# Variants of a helical minibinder against OsmC

A methionine projects from a helix of osmotically inducible protein OsmC, offering a flexible, nonpolar side chain on a surface bordered by lysines and arginines. A 90-residue minibinder with two helices is modelled against this site. All structures and outcomes described here are computed predictions, and none comes from an experiment.

Target sequence: MANLLENDITGSIGTQKYLCKISWRNGEFLMDEPESIEGKDLGPDPYTTLLASLAGCTLSTLRMYIDRKGWDIPEINIVLNMSQENSPELETTISRSLSFSTEISDEQKERLLLIAEKCPVSKILKNKITINTQL

Starting binder: GNEENEWEGLNEDQQDELFGILNWEIWRLAALVASLEARLRQLRRDIRRKRREGATEQDVEDKRTEAADIRRRLVVARRELRRAQRRIRQ

A model of the two together, with the target as the first chain:
Amino acid sequence: MANLLENDITGSIGTQKYLCKISWRNGEFLMDEPESIEGKDLGPDPYTTLLASLAGCTLSTLRMYIDRKGWDIPEINIVLNMSQENSPELETTISRSLSFSTEISDEQKERLLLIAEKCPVSKILKNKITINTQL
Amino acid sequence: GNEENEWEGLNEDQQDELFGILNWEIWRLAALVASLEARLRQLRRDIRRKRREGATEQDVEDKRTEAADIRRRLVVARRELRRAQRRIRQ
């Protein structure tokens, strides 16, 4: 089975809490934690980054669909958050809200909501995930 | 042509399913093309630098071989990406 990404994403952390350097095909970015837990807030935390990936996936998918339909919707906005409960096992709920810079019809709203669910990251998060860890 | 339009004859729900499939493929192919292009640029820079520093053809042979392989893969990946883009625009 071939990897989804041609180049591995790699990361490292040294002794500085909790500065991570993440490398990808075209560069590097930082992840960190807020000062309240002794980080330096030099990059987004893991929860923010997870939601950011869903945001980007959702927005890009909607843009492609809107362009295919020929609809004149120049700006798409998204608000995301998540919550978790342990009862009896960990359950995570992600809230995703969309808004648009122009008025859209009820039919357009219905279709855009359905298409948001088809973005690749949405499908990944809503299906079984297996994580294999090795040394 | 129009008689080859895979979208004709599909109801709206079926069209949205086809859109989802092509959206997945376009995203995958775009990332692949971008990754191959980035590696090719790096290899070409490395080869030019080593040659300026006096490296022989044997010294850069592995990099030249990799670059040739990437060029072949890039031709295929770009063609596949263009095909998927044309399909989604029908």
């Amino acid at each position: 089975m071939a990897n989804l990404l041609e180049n591995d994403i790699t990361g490292s952390i040294g002794t500085q809490k909790y500065l991570c350097k993440i490398s990808w095909r075209n560069g590097e970015f930082l992840m960190d934690e807020p000062e309240s837990i002794e980080g330096k807030d030099l990059g987004p935390d893991p929860y923010t980054t997870l939601l950011a990936s869903l945001a980007g996936c959702t927005l890009s998918t909607l843009r492609m669909y809107i362009d295919r339909k020929g609809w004149d919707i120049p700006e798409i906005n998204i608000v995301l958050n998540m919550s978790q409960e342990n009862s009896p096992e960990l359950e995570t709920t992600i809230s995703r809200s969309l808004s648009f810079s122009t008025e859209i019809s009820d039919e357009q709203k219905e279709r855009l909501l359905l298409i948001a669910e088809k973005c690749p990251v949405s499908k990944i998060l809503k299906n079984k995930i297996t994580i294999n860890t090795q040394l | 042509g129009n008689e080859e339009n895979e979208w004709e004859g599909l109801n709206e729900d079926q069209q949205d399913e086809l859109f989802g499939i092509l959206n997945w493929e376009i995203w995958r192919l775009a990332a692949l093309v971008a990754s191959l292009e980035a590696r090719l640029r790096q290899l070409r820079r490395d080869i030019r630098r080593k040659r300026r520093e006096g490296a022989t053809e044997q010294d850069v042979e592995d990099k030249r071989t990799e670059a040739a392989d990437i060029r072949r893969r890039l031709v295929v990946a770009r063609r596949e990406l263009r095909r998927a883009q044309r399909r989604i625009r029908q």

The methionine, OsmC Met64, meets binder Phe19, Asn23 and Ile26 on the first helix and Ile88 on the second. Mutations are always in the binder. Each design is built from and compared with the reference, the best binder so far, which is initially the starting sequence.

## The surface around OsmC Met64 and Arg68

Mutating Trp7 to Asp and Asn23 to Ala weakens the predicted interaction. Trp7, in a loop ahead of the first helix, rests against OsmC Arg68, whereas Asp finds no lasting partner despite its complementary charge. Ala23 gives up a hydrogen bond to OsmC Thr61 and only grazes Met64. New contacts elsewhere, including a hydrogen bond from binder Trp27 to that threonine, apparently do not compensate.

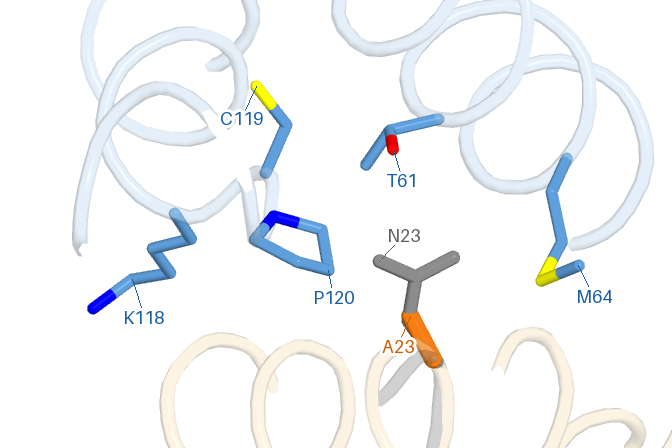
Asn23 to Ala near OsmC Thr61 and Met64, with the old side chain gray, the new one orange and target residues blue. In every panel, a dashed line is a polar contact in that particular model; some don't hold up in repeat predictions, and the text doesn't count them.

For Arg87 to Asn, the computed verdict is an equivalent binder, and the reference stands. Both side chains, near the end of the second helix, merely brush OsmC Arg68, which probably explains why removing the charge matters little.

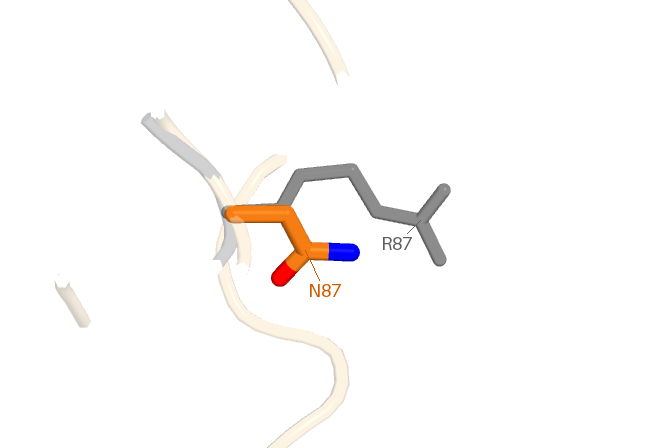
Arg87 to Asn, with no target residue near enough to be drawn.

With Trp7 to Phe and Asp13 to Glu, predicted binding deteriorates relative to the reference. The smaller ring still lies against OsmC Arg68, but the longer acid on the first helix loses the salt bridge to OsmC Arg111. That loss is a plausible cause, although reduced aromatic surface may also contribute.

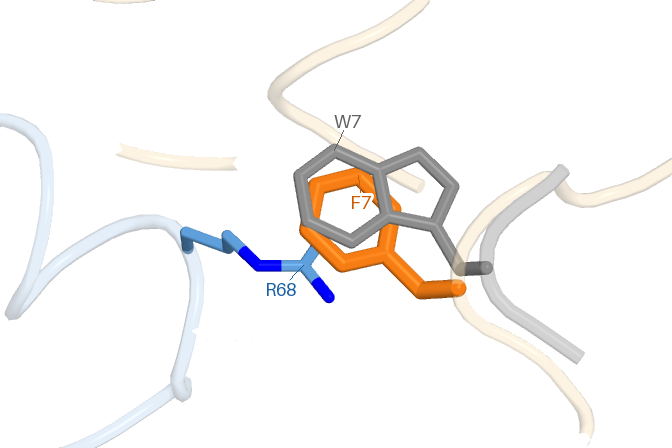
Trp7 to Phe beside OsmC Arg68.

Changing Trp27 to Phe strengthens the modelled interaction. On the first helix, tryptophan contacts OsmC Cys57, Ser60 and Pro120. Phenylalanine leaves the cysteine, keeps the other two and adds the target's Thr61 and Met64, suggesting that a single ring fits this surface better. Binder Arg28 and Leu36 also gain contacts with OsmC Leu4 and Glu6, respectively. This design becomes the reference.

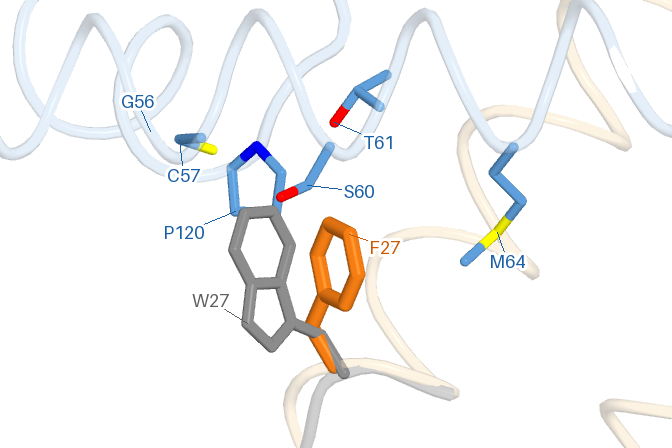
Trp27 to Phe among OsmC Cys57, Ser60, Thr61, Met64 and Pro120.

## The patch at OsmC Tyr65 and Arg111

The design carrying Asp16 to Asn and Arg28 to Gln is predicted to be a severely impaired binder. In the reference, Asp16 hydrogen-bonds to OsmC Tyr65, lies against Ile115 and forms a salt bridge with Arg111, while binder Arg28 touches the target's Leu4. A neutral amide cannot keep that salt bridge, but the variant has no reliable placement in which to check this explanation.

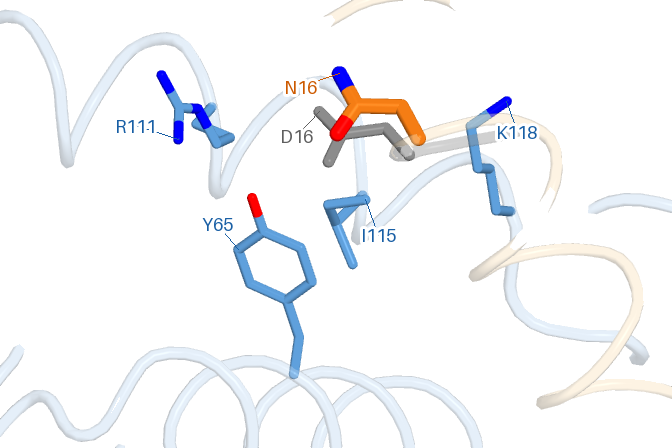
Asp16 to Asn near OsmC Tyr65, Arg111 and Ile115.

With Asp16 to Ser and Phe19 to Asp, expected binding deteriorates sharply, and the binder's position becomes uncertain. Phe19 normally covers OsmC Thr61, Met64, Tyr65 and Ile115. Burying a carboxylate on this largely nonpolar surface is probably costly, though its effect cannot be separated from the loss of charge at position 16.

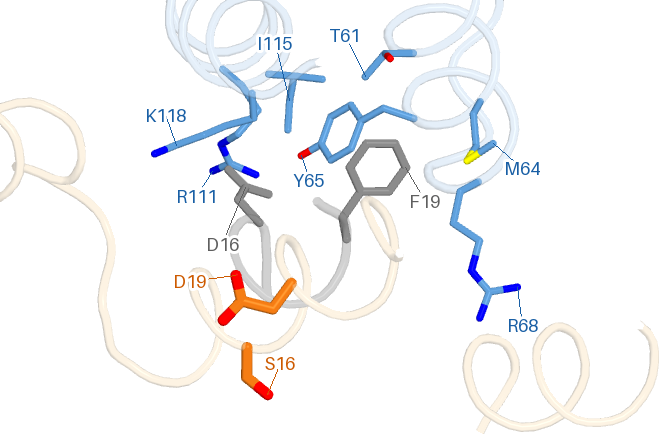
Phe19 to Asp and Asp16 to Ser near OsmC Met64, Tyr65, Arg111 and Ile115.

## The loops and the charged rim

Mutating Ser35 to Ile greatly weakens the predicted interaction. Serine, farther along the first helix, sits against Glu6 in a target loop. No dependable complex emerges with isoleucine, whose branched, nonpolar side chain may be a poor match for these polar surroundings.

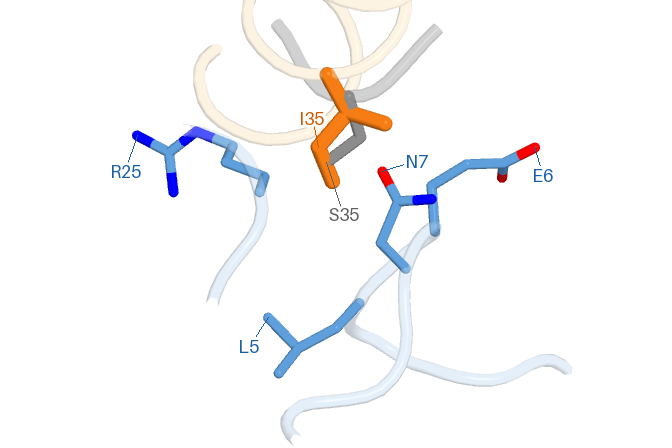
Ser35 to Ile beside OsmC Leu5, Glu6, Asn7 and Arg25.

Arg89 to Glu yields an equivalent binder in the prediction and is not carried forward. Reversing the charge at the end of the second helix could in principle attract OsmC Arg68, but either side chain makes only glancing contact with it.

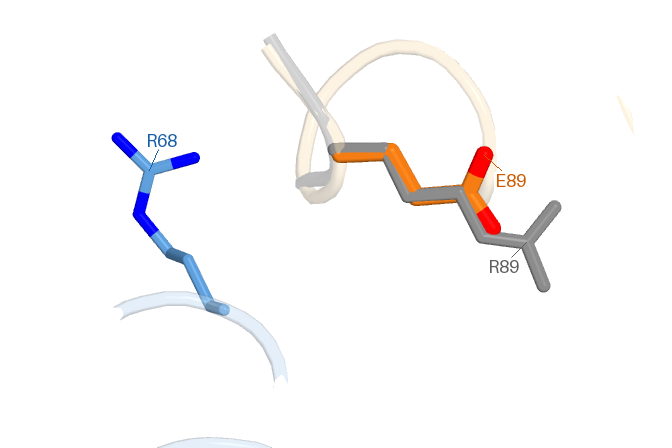
Arg89 to Glu near OsmC Arg68.

After Glu12 to Ser and Phe27 to Ala, computed binding falls far below the reference, with no trustworthy bound arrangement. Glu12, early in the first helix, normally forms salt bridges with OsmC Lys69 and Arg111. Serine lacks that charge, and alanine lacks the ring that spans the target from Met64 to Pro120. Either loss could be responsible.

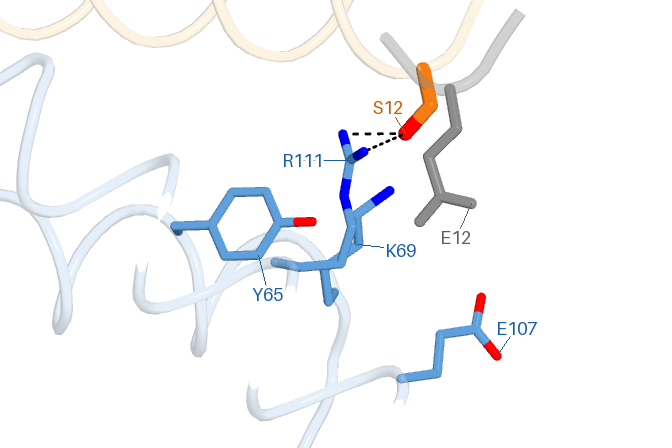
Glu12 to Ser near OsmC Lys69, Glu107 and Arg111.

Together, Trp7 to Val and Glu17 to Asp weaken the modelled interaction. Valine does not hold the loop's contact with OsmC Arg68, and binder Asn23 no longer packs against the target's Met64. The shorter acid retains its salt bridge to OsmC Lys118, so lost packing seems the likelier cause, though neither mutation is tested alone.

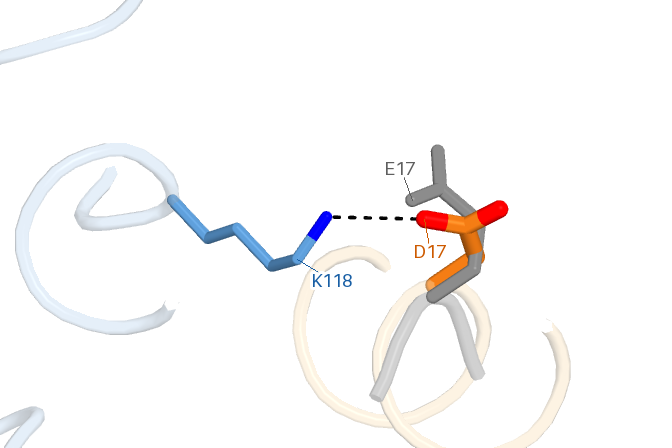
Glu17 to Asp beside OsmC Lys118.

For Asp16 to Ser with Ile70 to Tyr, the predicted verdict is an impaired binder. Serine hydrogen-bonds to OsmC Arg111 but forfeits the salt bridge and the contacts with the target's Tyr65 and Ile115. On the second helix, Ile70 has no stable partner and tyrosine only skims OsmC Glu6, so the contacts point mainly to position 16.

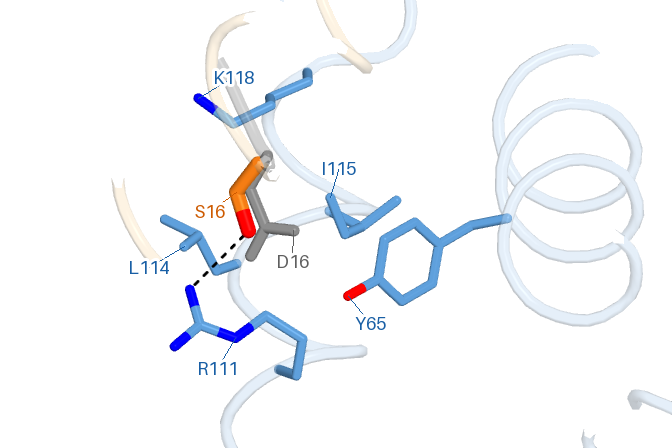
Asp16 to Ser among OsmC Tyr65, Arg111 and Ile115.

With Ala34 to Ile and Arg73 to Lys, predicted binding deteriorates steeply, and the binder cannot be placed with confidence. Ala34 normally lies against OsmC Arg25, while Arg73 reaches from the binder's second helix to form a salt bridge with OsmC Glu6. Isoleucine may crowd the first contact, and lysine, though still positive, may reach the second less well.

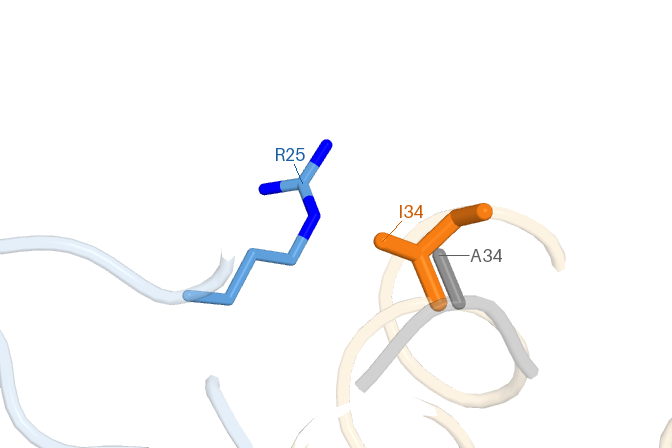
Ala34 to Ile beside OsmC Arg25.

Replacing Ser35 with Asp strengthens the computed interaction. Where serine simply touches OsmC Glu6, aspartate hydrogen-bonds to that residue's backbone and forms a salt bridge with OsmC Arg25. It also contacts the target's Asn7, making a hydrogen bond through its own backbone. These loops appear to reward a carboxylate, which also fits the poor result with isoleucine. Asp35 joins Phe27 in the reference.

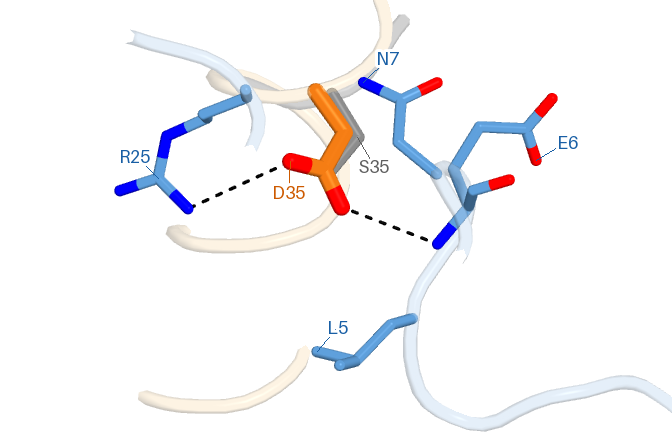
Ser35 to Asp beside OsmC Glu6, Asn7 and Arg25.

The Arg89 to Lys design is predicted to be an equivalent binder, leaving the reference unchanged. Lysine, like arginine and glutamate before it, scarcely reaches OsmC Arg68. The position seems too peripheral for its charge to matter.

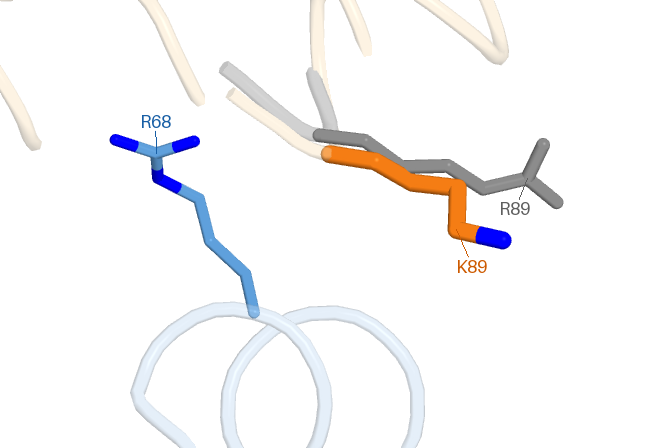
Arg89 to Lys near OsmC Arg68.

## Along the binder's first helix

With Asp13 to Gln and Asp16 to Gln, modelled binding deteriorates greatly, and no credible complex results. Both aspartates form salt bridges with OsmC Arg111 in the reference. Longer, neutral amides would remove both bridges and might also disturb the hydrogen bond from position 16 to the target's Tyr65.

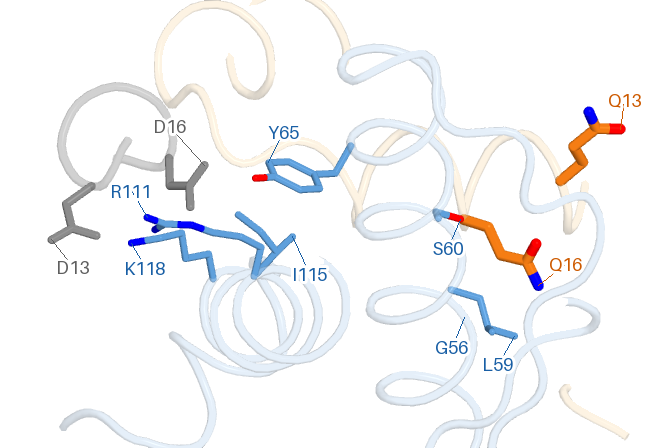
Asp13 to Gln and Asp16 to Gln, laid onto the earlier design's pose, with OsmC Tyr65, Arg111, Ile115 and Lys118.

Mutating Trp24 to Met and Ala34 to Thr weakens the expected interaction. Tryptophan lies against OsmC Pro120 and Ile124; methionine keeps the proline and exchanges the isoleucine for Lys123. Threonine still meets OsmC Arg25. These modest changes in contact do not clearly explain the decline.

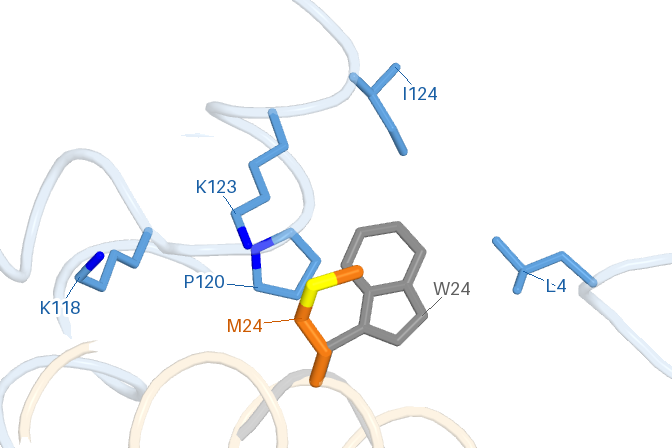
Trp24 to Met near OsmC Pro120, Lys123 and Ile124.

For Phe19 to Ile with Asn23 to Pro, the computed verdict is a severely impaired binder, whose placement is unresolved. Both original residues lie against OsmC Thr61 and Met64. Isoleucine lacks the broad aromatic face, while proline cannot keep asparagine's hydrogen bond to the threonine and tends to distort helices. Either could disrupt the centre of the interface.

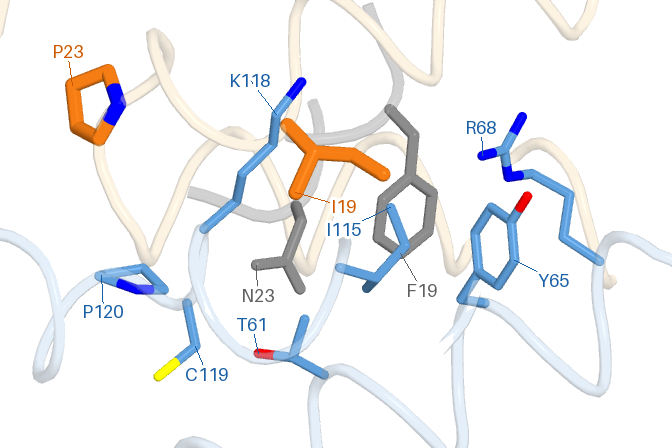
Phe19 to Ile and Asn23 to Pro near OsmC Thr61, Tyr65, Ile115 and Pro120.

With Trp24 to Glu and Asp35 to Glu, predicted binding improves over the reference. Glu24 loses OsmC Ile124 but stays against Pro120 and adds a salt bridge to Lys123, which methionine could not offer. Glu35 keeps the bridge to OsmC Arg25 and trades the bond to the Glu6 backbone for further hydrogen bonds to the target's Asn7. Binder Ala38 now touches OsmC Arg25, and binder Arg41 hydrogen-bonds to OsmC Asn26. Either mutation may supply the gain, and both are kept.

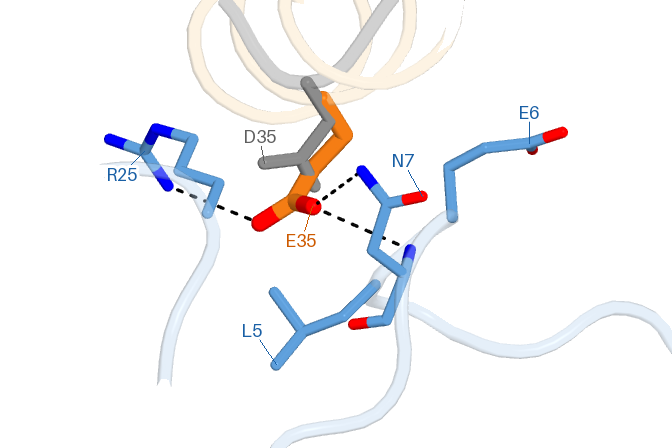
Asp35 to Glu beside OsmC Glu6, Asn7 and Arg25.

## The whole interface

The best design carries Trp24 to Glu, Trp27 to Phe and Ser35 to Glu. It is predicted to bind far better than the starting binder, and its interface is modelled with confidence.

Final binder: GNEENEWEGLNEDQQDELFGILNEEIFRLAALVAELEARLRQLRRDIRRKRREGATEQDVEDKRTEAADIRRRLVVARRELRRAQRRIRQ

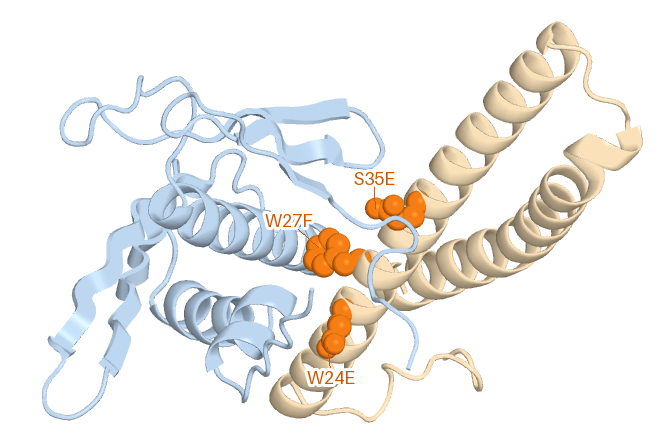
The final complex, with OsmC pale blue, the binder pale orange and side chains that differ from the start as orange spheres.

The predictions favor a helix with an aromatic centre and acidic flanks. Binder Phe19 and Phe27 cover the surface around OsmC Met64, with the binder's Asn23 supplying a hydrogen bond between them. At position 27, phenylalanine is preferred to tryptophan. On one flank, binder Glu12, Asp13, Asp16 and Glu17 engage OsmC Lys69, Arg111 and Lys118. On the other, binder Glu24 pairs with OsmC Lys123, and an acid at position 35 links the target's Arg25 and Asn7. Binder positions 87 and 89 tolerate the substitutions tried.

The predictions disfavor isoleucine at position 35, and also designs that replace Trp7, Asp13, Asp16, Phe19 or Asn23, strip the ring from position 27, or enlarge Ala34. The evidence for that second group comes from paired mutations, so the individual costs remain uncertain. The best-supported predicted preferences are a phenyl ring at binder position 27 and a carboxylate at position 35.